# Mutations in a minibinder against a DUF1492 domain-containing protein

The target was a DUF1492 domain-containing protein from Eubacteriales.

Target sequence: MTTKDWLNRGWALDREITALESAKRRAYDRCVSGVASVSGAPGGGGTSDGGLSRYADFAAQVDAQIDKLVGIKQEIAAVIVEVPDTTLRTLLTKRYLNFEKWEKIAVDLDRTLRWVMRLHGRALQAAEKILKENANRPC

Starting minibinder: SLSKRDRKIFRILAQLIATLIRMGDFSDKEILEAILLLGKGLFSKKMFKKFEKEVKPFIDAADAKGALKYMQEKANQ

Predicted complex (target, then binder):
Amino acid sequence: MTTKDWLNRGWALDREITALESAKRRAYDRCVSGVASVSGAPGGGGTSDGGLSRYADFAAQVDAQIDKLVGIKQEIAAVIVEVPDTTLRTLLTKRYLNFEKWEKIAVDLDRTLRWVMRLHGRALQAAEKILKENANRPC
Amino acid sequence: SLSKRDRKIFRILAQLIATLIRMGDFSDKEILEAILLLGKGLFSKKMFKKFEKEVKPFIDAADAKGALKYMQEKANQ
């Protein structure tokens, strides 16, 4: 696995969590909306009970995936904080933890896109060095 | 009452502040800007807005140690 691939591990999971958060919110809205109140009387063991259970299932899924993402981001952050150059550390955080597009990073750093891509190469080299050093530690 | 997710995020932020203070190479303001950036990547959009408001006094006072205590307390809620 390349250093870049290792740093990118959060991207797909972040998108999945965003989708699950939306699904959970829709399930909550159905549970507490007038639909649940209106349907609660006619059906007996009906839609409102099933809606609450579905909300709980989504909430558990969201929590599990967020725990996984937080763990991955924690591993990435532990490497980033060891990068001595502040600009490289900022670039890595913006790209791999905040998922910012390169064009936005260039604006934020007040630099050309070409310069940012050069900085990225240096940032990957710095991160790779730290990853290799961490792999050689006993713990 | 913070979610399990948010408590873990505050723990990570506390770890970063403590590490940067211990290194001694950074101003309080640089540390706090790094924490805001990391928090933006870790918190939900709604929670980050609240977090940003709560951290602003520490930024204005350049008080990274105060922010550390705040993060540790939030991590234990």
């Amino acid at each position: 696995m390349t250093t870049k691939d290792w740093l990118n591990r959060g991207w797909a999971l972040d998108r999945e969590i965003t989708a699950l958060e939306s699904a959970k919110r829709r399930a909550y809205d159905r549970c507490v909306s007038g639909v649940a109140s209106v349907s609660g009387a006619p059906g007996g063991g009906g839609t409102s009970d099933g809606g609450l259970s579905r909300y709980a299932d989504f909430a558990a899924q969201v929590d599990a995936q967020i725990d996984k993402l937080v763990g991955i981001k924690q591993e990435i952050a532990a490497v980033i904080v060891e990068v001595p150059d502040t600009t490289l550390r900022t670039l890595l955080t913006k790209r791999y933890l905040n998922f910012e597009k390169w064009e936005k990073i260039a604006v934020d750093l007040d630099r050309t896109l070409r310069w940012v891509m050069r900085l990225h190469g240096r940032a990957l080299q710095a991160a790779e060095k730290i990853l290799k050093e961490n792999a050689n530690r006993p713990c | 009452s913070l979610s399990k997710r948010d408590r873990k995020i505050f723990r990570i932020l506390a770890q970063l502040i403590a590490t940067l203070i211990r290194m001694g190479d950074f101003s309080d303001k640089e540390i706090l800007e790094a924490i805001l950036l990391l928090g933006k990547g870790l918190f939900s959009k709604k929670m980050f807005k609240k977090f940003e408001k709560e951290v602003k006094p520490f930024i204005d006072a350049a008080d990274a140690k105060g922010a550390l205590k705040y993060m540790q307390e939030k991590a234990n809620q």

Every structure and binding outcome described here was predicted by computation, and none was measured.

## Trial 1: I17A+F26T

We began with I17A+F26T, and the prediction was a tighter binder than the starting design. Position 17, in the binder's first helix, had no lasting contact with the target as either isoleucine or alanine. In the following loop, Phe26 had grazed the target's Thr86 and Arg89, while Thr26 settled against nothing in this model.

The contacts did not explain the gain, and neither mutation could be credited alone. Both were carried into the parent, meaning the best design so far, on which each new trial was built.

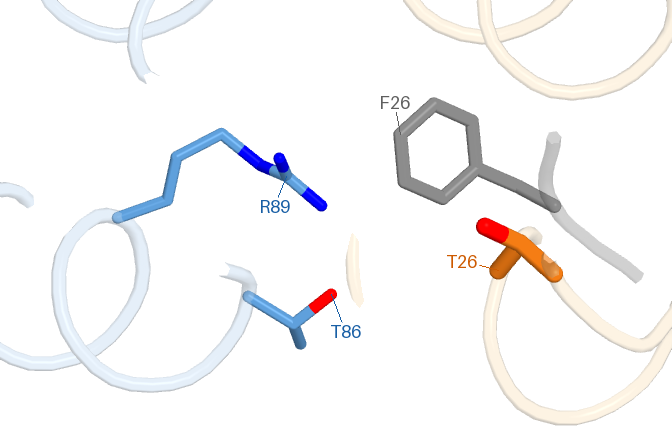
F26T is shown near the target's Thr86 and Arg89, with the old side chain in gray, the new one in orange and target residues in blue. Only one of the repeated predictions is pictured each time, with dashes for its possible hydrogen bonds; the text follows the consensus of the predictions, so the two can differ.

## Trial 2: G41Q

With G41Q in place, the binder was predicted to fall far short of the parent. Gly41, in the binder's second helix, had hydrogen-bonded through its backbone to the target's Lys73 and Asn98. The glutamine variant could not be placed reliably on the target. Glycine lets a backbone approach another surface very closely, so a side chain here probably got in the way. Gly41 stayed.

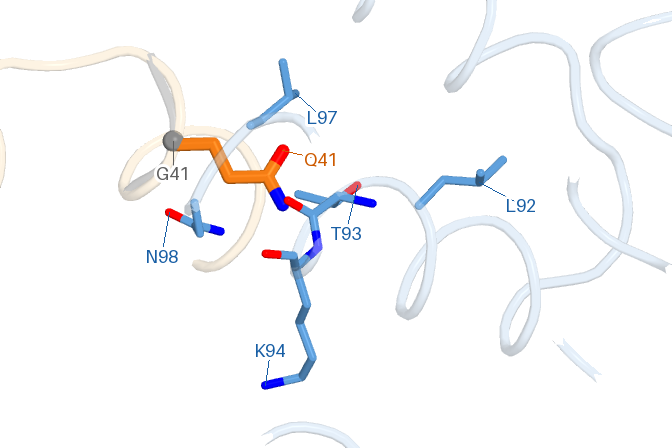
G41Q is overlaid on the parent's pose, beside the target's Thr93, Lys94, Leu97 and Asn98.

## Trial 3: G41D

As long as it carried G41D, the binder was expected to do far worse than the parent. No trustworthy arrangement emerged to replace the one in which its Gly41 backbone met the target's Lys73 and Asn98. Aspartate is shorter than glutamine and negatively charged, yet it too was rejected, suggesting that even a modest side chain was too much.

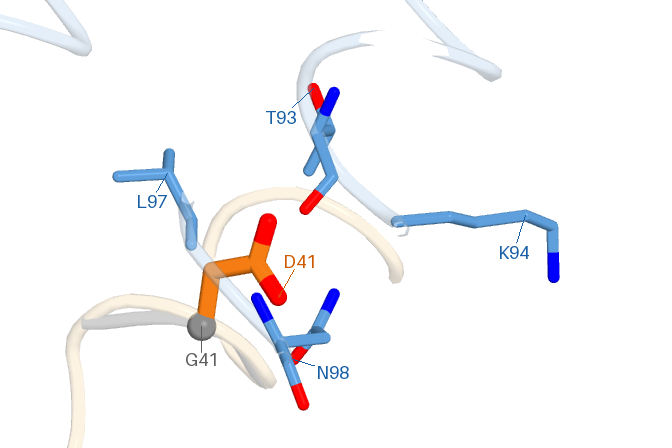
G41D is superimposed on the parent's pose, near the target's Thr93, Lys94, Leu97 and Asn98.

## Trial 4: L37Q

Taken alone, L37Q was predicted to bind less tightly than the parent. Leu37, in the binder's second helix, had rested against the target's Thr90, Thr93 and Lys94. Gln37 kept Lys94 and made a backbone hydrogen bond to the target's Asn98, but lost the threonines. Although threonine is polar, its methyl group offers a small greasy surface, which likely suited leucine better than an amide. Leu37 was retained.

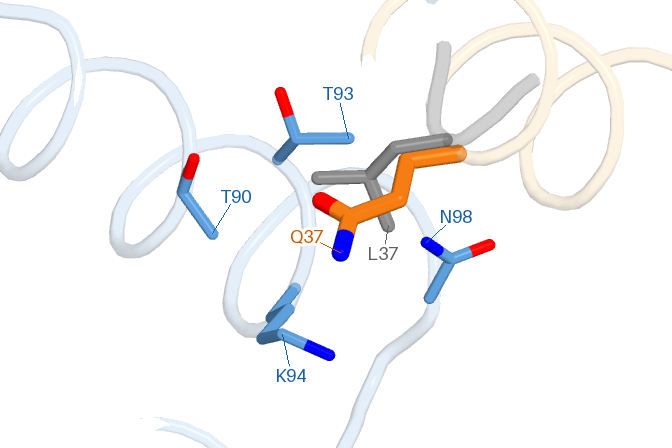
L37Q is shown with the target's Thr90, Thr93, Lys94 and Asn98.

## Trial 5: K40L

With K40L in place, the target was engaged about as well as by the parent, according to the prediction. Lys40, in the binder's second helix, had only brushed the target's Asn98, whereas leucine lay against it. A hydrocarbon may have had little to gain beside that polar residue, and the mutation was not kept.

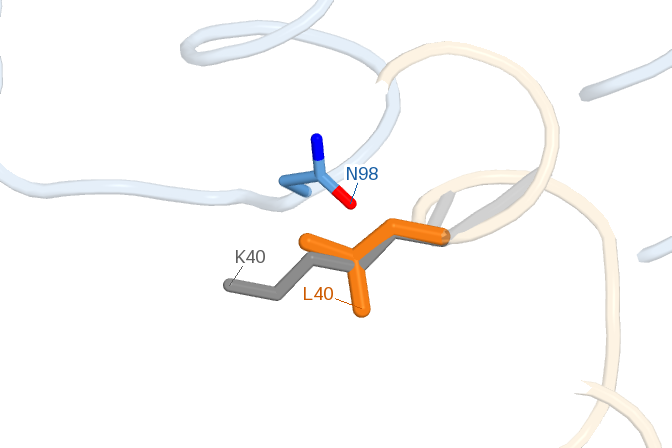
K40L is shown beside the target's Asn98.

## Trial 6: R5S+L42Q

For R5S+L42Q, the computed outcome was a far looser binder than the parent. Arg5, in the binder's first helix, had lain along the target's Ile66 and Val70 and formed a salt bridge with its Asp67. Leu42, in the second helix, had leaned on the target's Lys73.

The variant gave no dependable bound structure. Serine lacks arginine's reach and charge, and glutamine is much more polar than leucine, so either mutation or both could have been responsible. The pair was discarded.

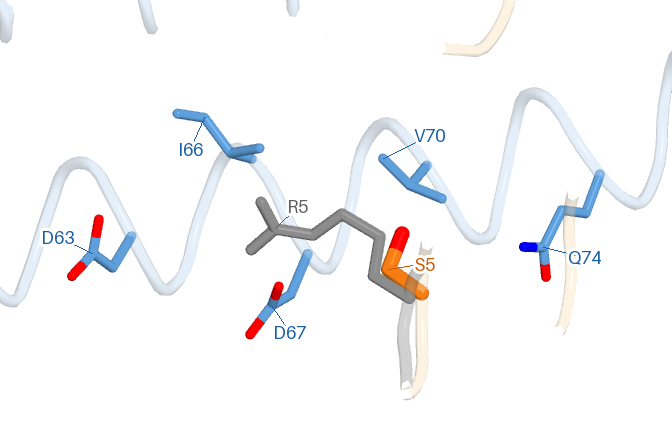
R5S is overlaid on the parent's pose, with the target's Asp63, Ile66, Asp67 and Val70.

## Trial 7: G41K

With G41K in place, the binder was predicted to underperform the parent by a wide margin. Where glycine had allowed backbone hydrogen bonds to the target's Lys73 and Asn98, lysine left the binder's placement uncertain. Neutral, negative and positive replacements had now all been rejected, which pointed to a lack of room, or a backbone shape that needed glycine, more than to charge.

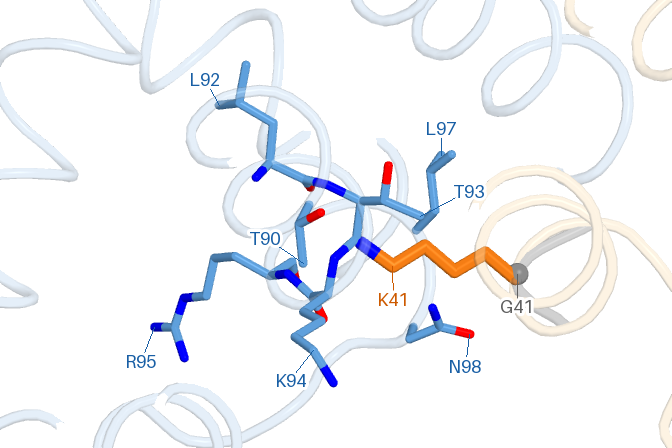
G41K is superimposed on the parent's pose, among target residues including Thr93, Lys94, Leu97 and Asn98.

## Trial 8: D25N

As long as D25N was included, the binder was expected to outbind the parent. Asp25, in the binder's loop, had made no persistent contact, and Asn25 only just reached the target's Pro84. So light a touch hardly explained the gain. Asparagine keeps roughly the same shape without the negative charge, which may have altered the loop's conformation or electrostatics. D25N joined the parent.

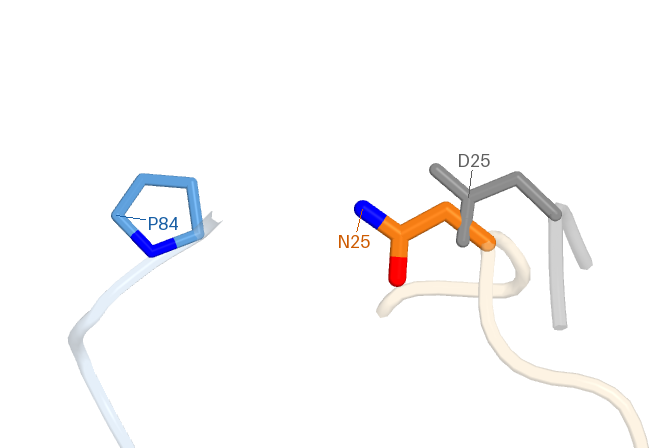
D25N is shown near the target's Pro84.

## Trial 9: R22K

Taken alone, R22K was predicted to bind about as tightly as the parent. At this position in the binder's first helix, neither arginine nor lysine engaged the target consistently. The swap preserved the positive charge and presumably changed little that the target could sense. Arg22 remained.

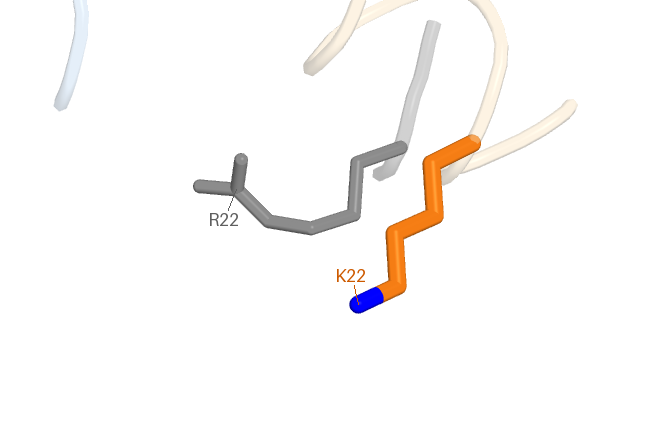
R22K is shown with no target residue close enough to be drawn.

## Trial 10: L37F

With L37F in place, the target was engaged far worse than by the parent in the prediction. The binder's Leu37 had fitted against the target's Thr90, Thr93 and Lys94, and in this parent its backbone also hydrogen-bonded to Asn98. Phe37 retained only Lys94. Being hydrophobic was evidently not enough, and a broad, rigid ring probably could not settle where branched leucine had. The mutation was dropped.

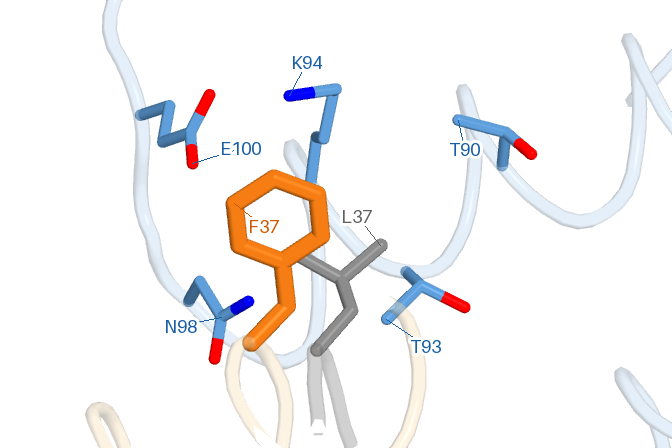
L37F is shown with the target's Thr90, Thr93, Lys94, Asn98 and Glu100.

## Trial 11: L37Q

L37Q came up again, now alongside Asn25, and the predicted outcome was a looser binder than the parent. Gln37 touched the target's Lys94 and hydrogen-bonded to its Asn98, but once more gave up leucine's contacts with Thr90 and Thr93. Every replacement tried here had lost those target threonines, making them the likeliest reason that leucine was preferred. The parent was unchanged.

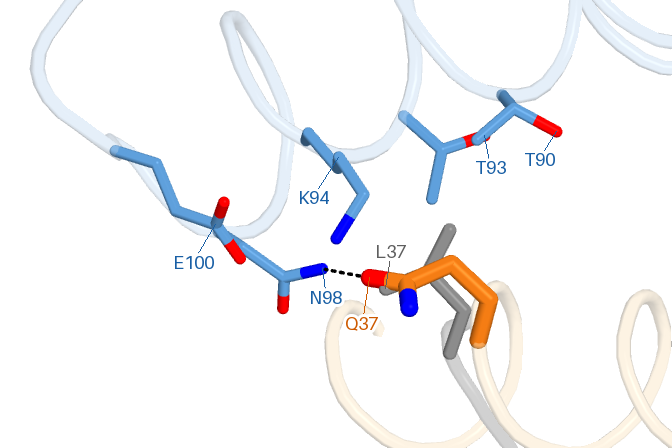
L37Q is shown among the target's Thr90, Thr93, Lys94, Asn98 and Glu100.

## Trial 12: L38M

With L38M in place, the binder was predicted to outperform the parent. Leu38, in the binder's second helix, had contacted the target's Ala77 and Leu97. Met38 kept both and extended to Ile80 and Val81, while elsewhere the binder's Met23 came to rest on the target's Pro84. Methionine is longer and unbranched, and its flexibility plausibly let it cover more of this hydrophobic patch. L38M was carried forward.

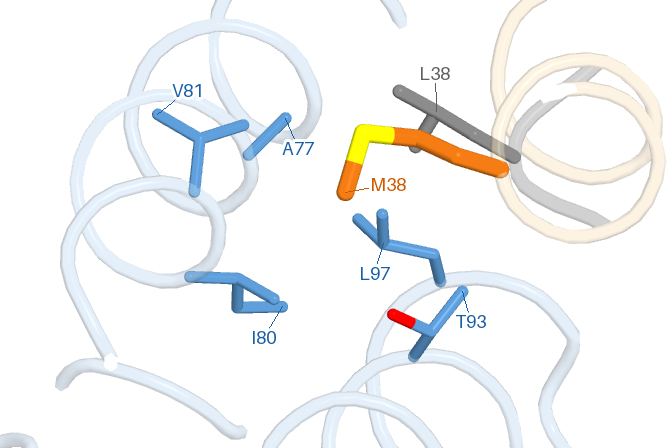
L38M is shown with the target's Ala77, Ile80, Val81, Thr93 and Leu97.

## Trial 13: L42F

As long as it included L42F, the binder was expected to bind far more tightly than the parent. Leu42, in its second helix, had touched the target's Lys73, Ala77 and Leu97. Phe42 gave up Leu97 but spread along a target helix, over Val70, Lys73, Gln74 and Ala77. The ring probably suited a surface made of small hydrophobic residues and the carbon stems of lysine and glutamine.

Other contacts shifted too and may have contributed. The binder's Arg5 left the target's Val70 and hydrogen-bonded to the backbone of its Asp63. Binder residues Ile9 and Leu16 picked up the target's Val70 and Ala77, respectively, while Met23 lost the target's Pro84 and Met38 its Ala77. This variant became the parent.

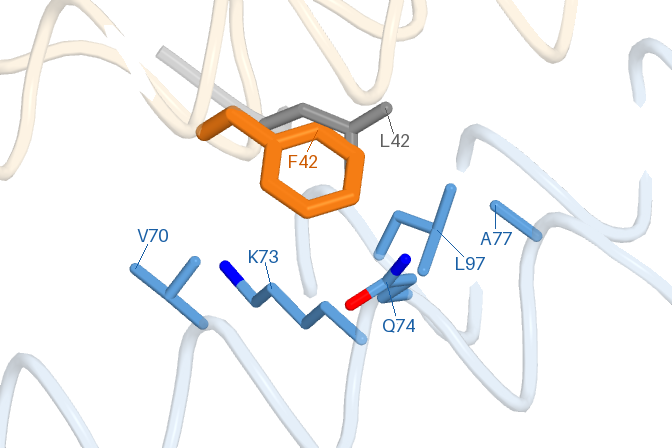
L42F is shown with the target's Val70, Lys73, Gln74, Ala77 and Leu97.

## Trial 14: L20E

Taken alone, L20E was predicted to hold the target about as tightly as the parent did. Leu20, in the binder's first helix, had sat against the target's Val81 and Arg89. Glu20 preserved both contacts and added a salt bridge to Arg89, while the binder's Glu30 lost touch with the target's Thr86. That loss, or the cost of stripping water from a charged group, may have offset the new bridge. Leu20 stayed.

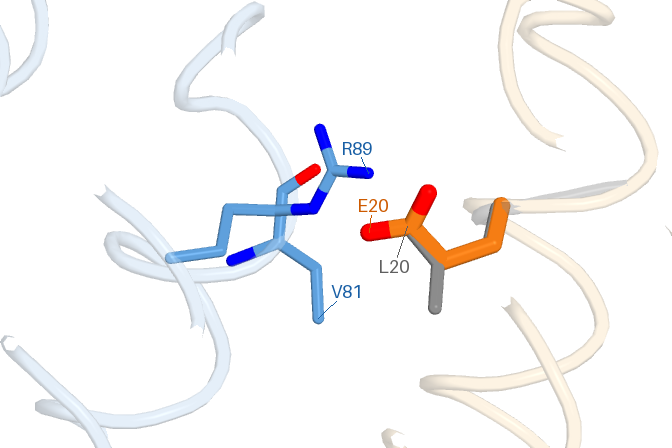
L20E is shown beside the target's Val81 and Arg89.

## Trial 15: T26R+K40L

With T26R+K40L in place, predicted engagement of the target was on a level with the parent's. By now Thr26, in the binder's loop, hydrogen-bonded to the target's Arg89. Arg26 instead bonded to the target's Thr86 and the backbone of Pro84, and lay against Pro84 and Arg89, bringing like charges together.

Leu40 removed a similar pairing, between the binder's Lys40 and the target's Lys104, and rested on the target's Asn98. The binder's Glu30 lost its contact with Thr86. Gains and costs may have cancelled, and neither mutation was kept.

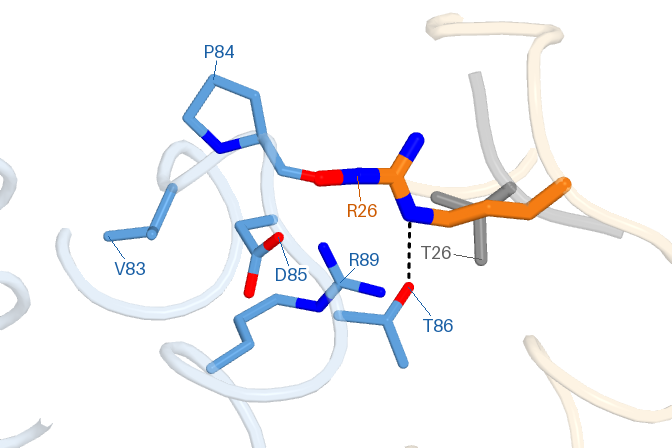
T26R is shown near target residues including Pro84, Thr86 and Arg89.

## Trial 16: L16F

For L16F, the computed outcome was a binder on par with the parent. Leu16, in the binder's first helix, had covered the target's Ala77 and Val81, and Phe16 added Ala78. This hydrophobic stretch seemed to have room for a ring without rewarding it, and leucine was retained.

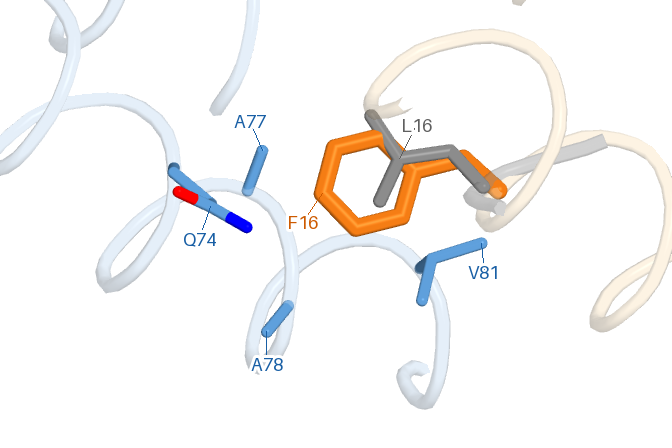
L16F is shown with the target's Gln74, Ala77, Ala78 and Val81.

## Trial 17: L16Y+T26D

With L16Y+T26D in place, the binder was predicted to roughly match the parent. Tyr16 kept leucine's contacts with the target's Ala77 and Val81 and reached Ile80. In the binder's loop, Asp26 exchanged threonine's hydrogen bond to the target's Arg89 for a salt bridge, and also hydrogen-bonded to Thr86.

Elsewhere, the binder's Lys8 gained the target's Val70, Met38 traded the target's Val81 for Ala77, and Met23 lost the target's Glu82. The mutations appeared to redistribute contacts without a net benefit, and they were not adopted.

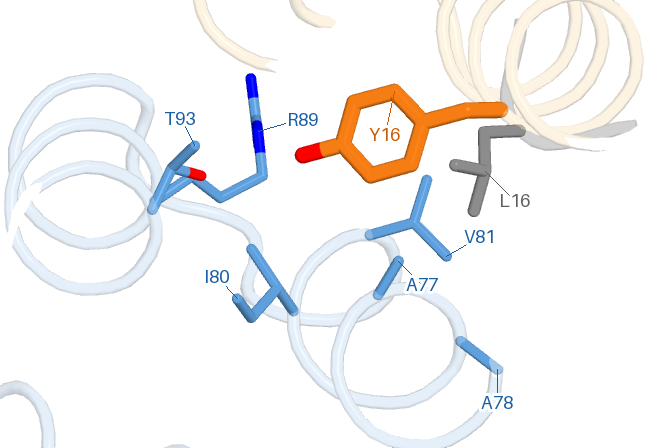
L16Y is shown among target residues including Ala77, Ile80 and Val81.

## The final design: I17A+D25N+F26T+L38M+L42F

The best design overall came from trial 13. It was predicted to bind far better than the starting minibinder, and its interface was modelled with confidence.

Final sequence: SLSKRDRKIFRILAQLAATLIRMGNTSDKEILEAILLMGKGFFSKKMFKKFEKEVKPFIDAADAKGALKYMQEKANQ

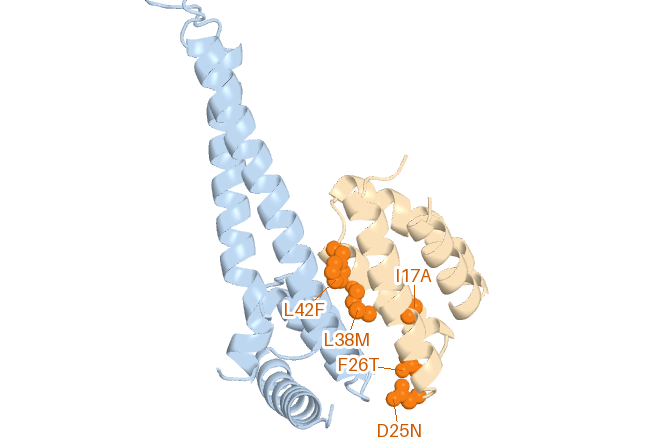
The whole final complex is shown with the target in pale blue, the binder in pale orange and the side chains that differ from the start as orange spheres.

## What this target wanted from a binder

The predictions were most selective along the binder's second helix. They favored glycine at 41, with its backbone bonded to the target's Lys73 and Asn98, and leucine at 37, against the target's Thr90, Thr93 and Lys94. They also favored flexible methionine at 38, near the target's Val81, and aromatic phenylalanine at 42, over the target helix from Val70 to Ala77.

On the first helix, the favored design paired Arg5 with the target's Asp63 and Asp67, though that arginine was never changed alone. The binder's Ile9, Ile12, Leu16, Thr19, Leu20 and Met23 formed a largely hydrophobic face along the target from Val70 to Glu82. Aromatic rings at 16 and glutamate at 20 were tolerated without clear benefit. In the loop, asparagine was favored over aspartate at 25, while position 26 accepted varied polar residues in paired mutations.

The predictions argued against any side chain at 41, an amide or a ring at 37, and replacing Arg5 and the hydrophobic residue at 42 together with neutral polar residues. New salt bridges to the target's Arg89 brought no evident gain, and the largest predicted improvement came with a hydrophobic side chain that appeared to fit its surface better.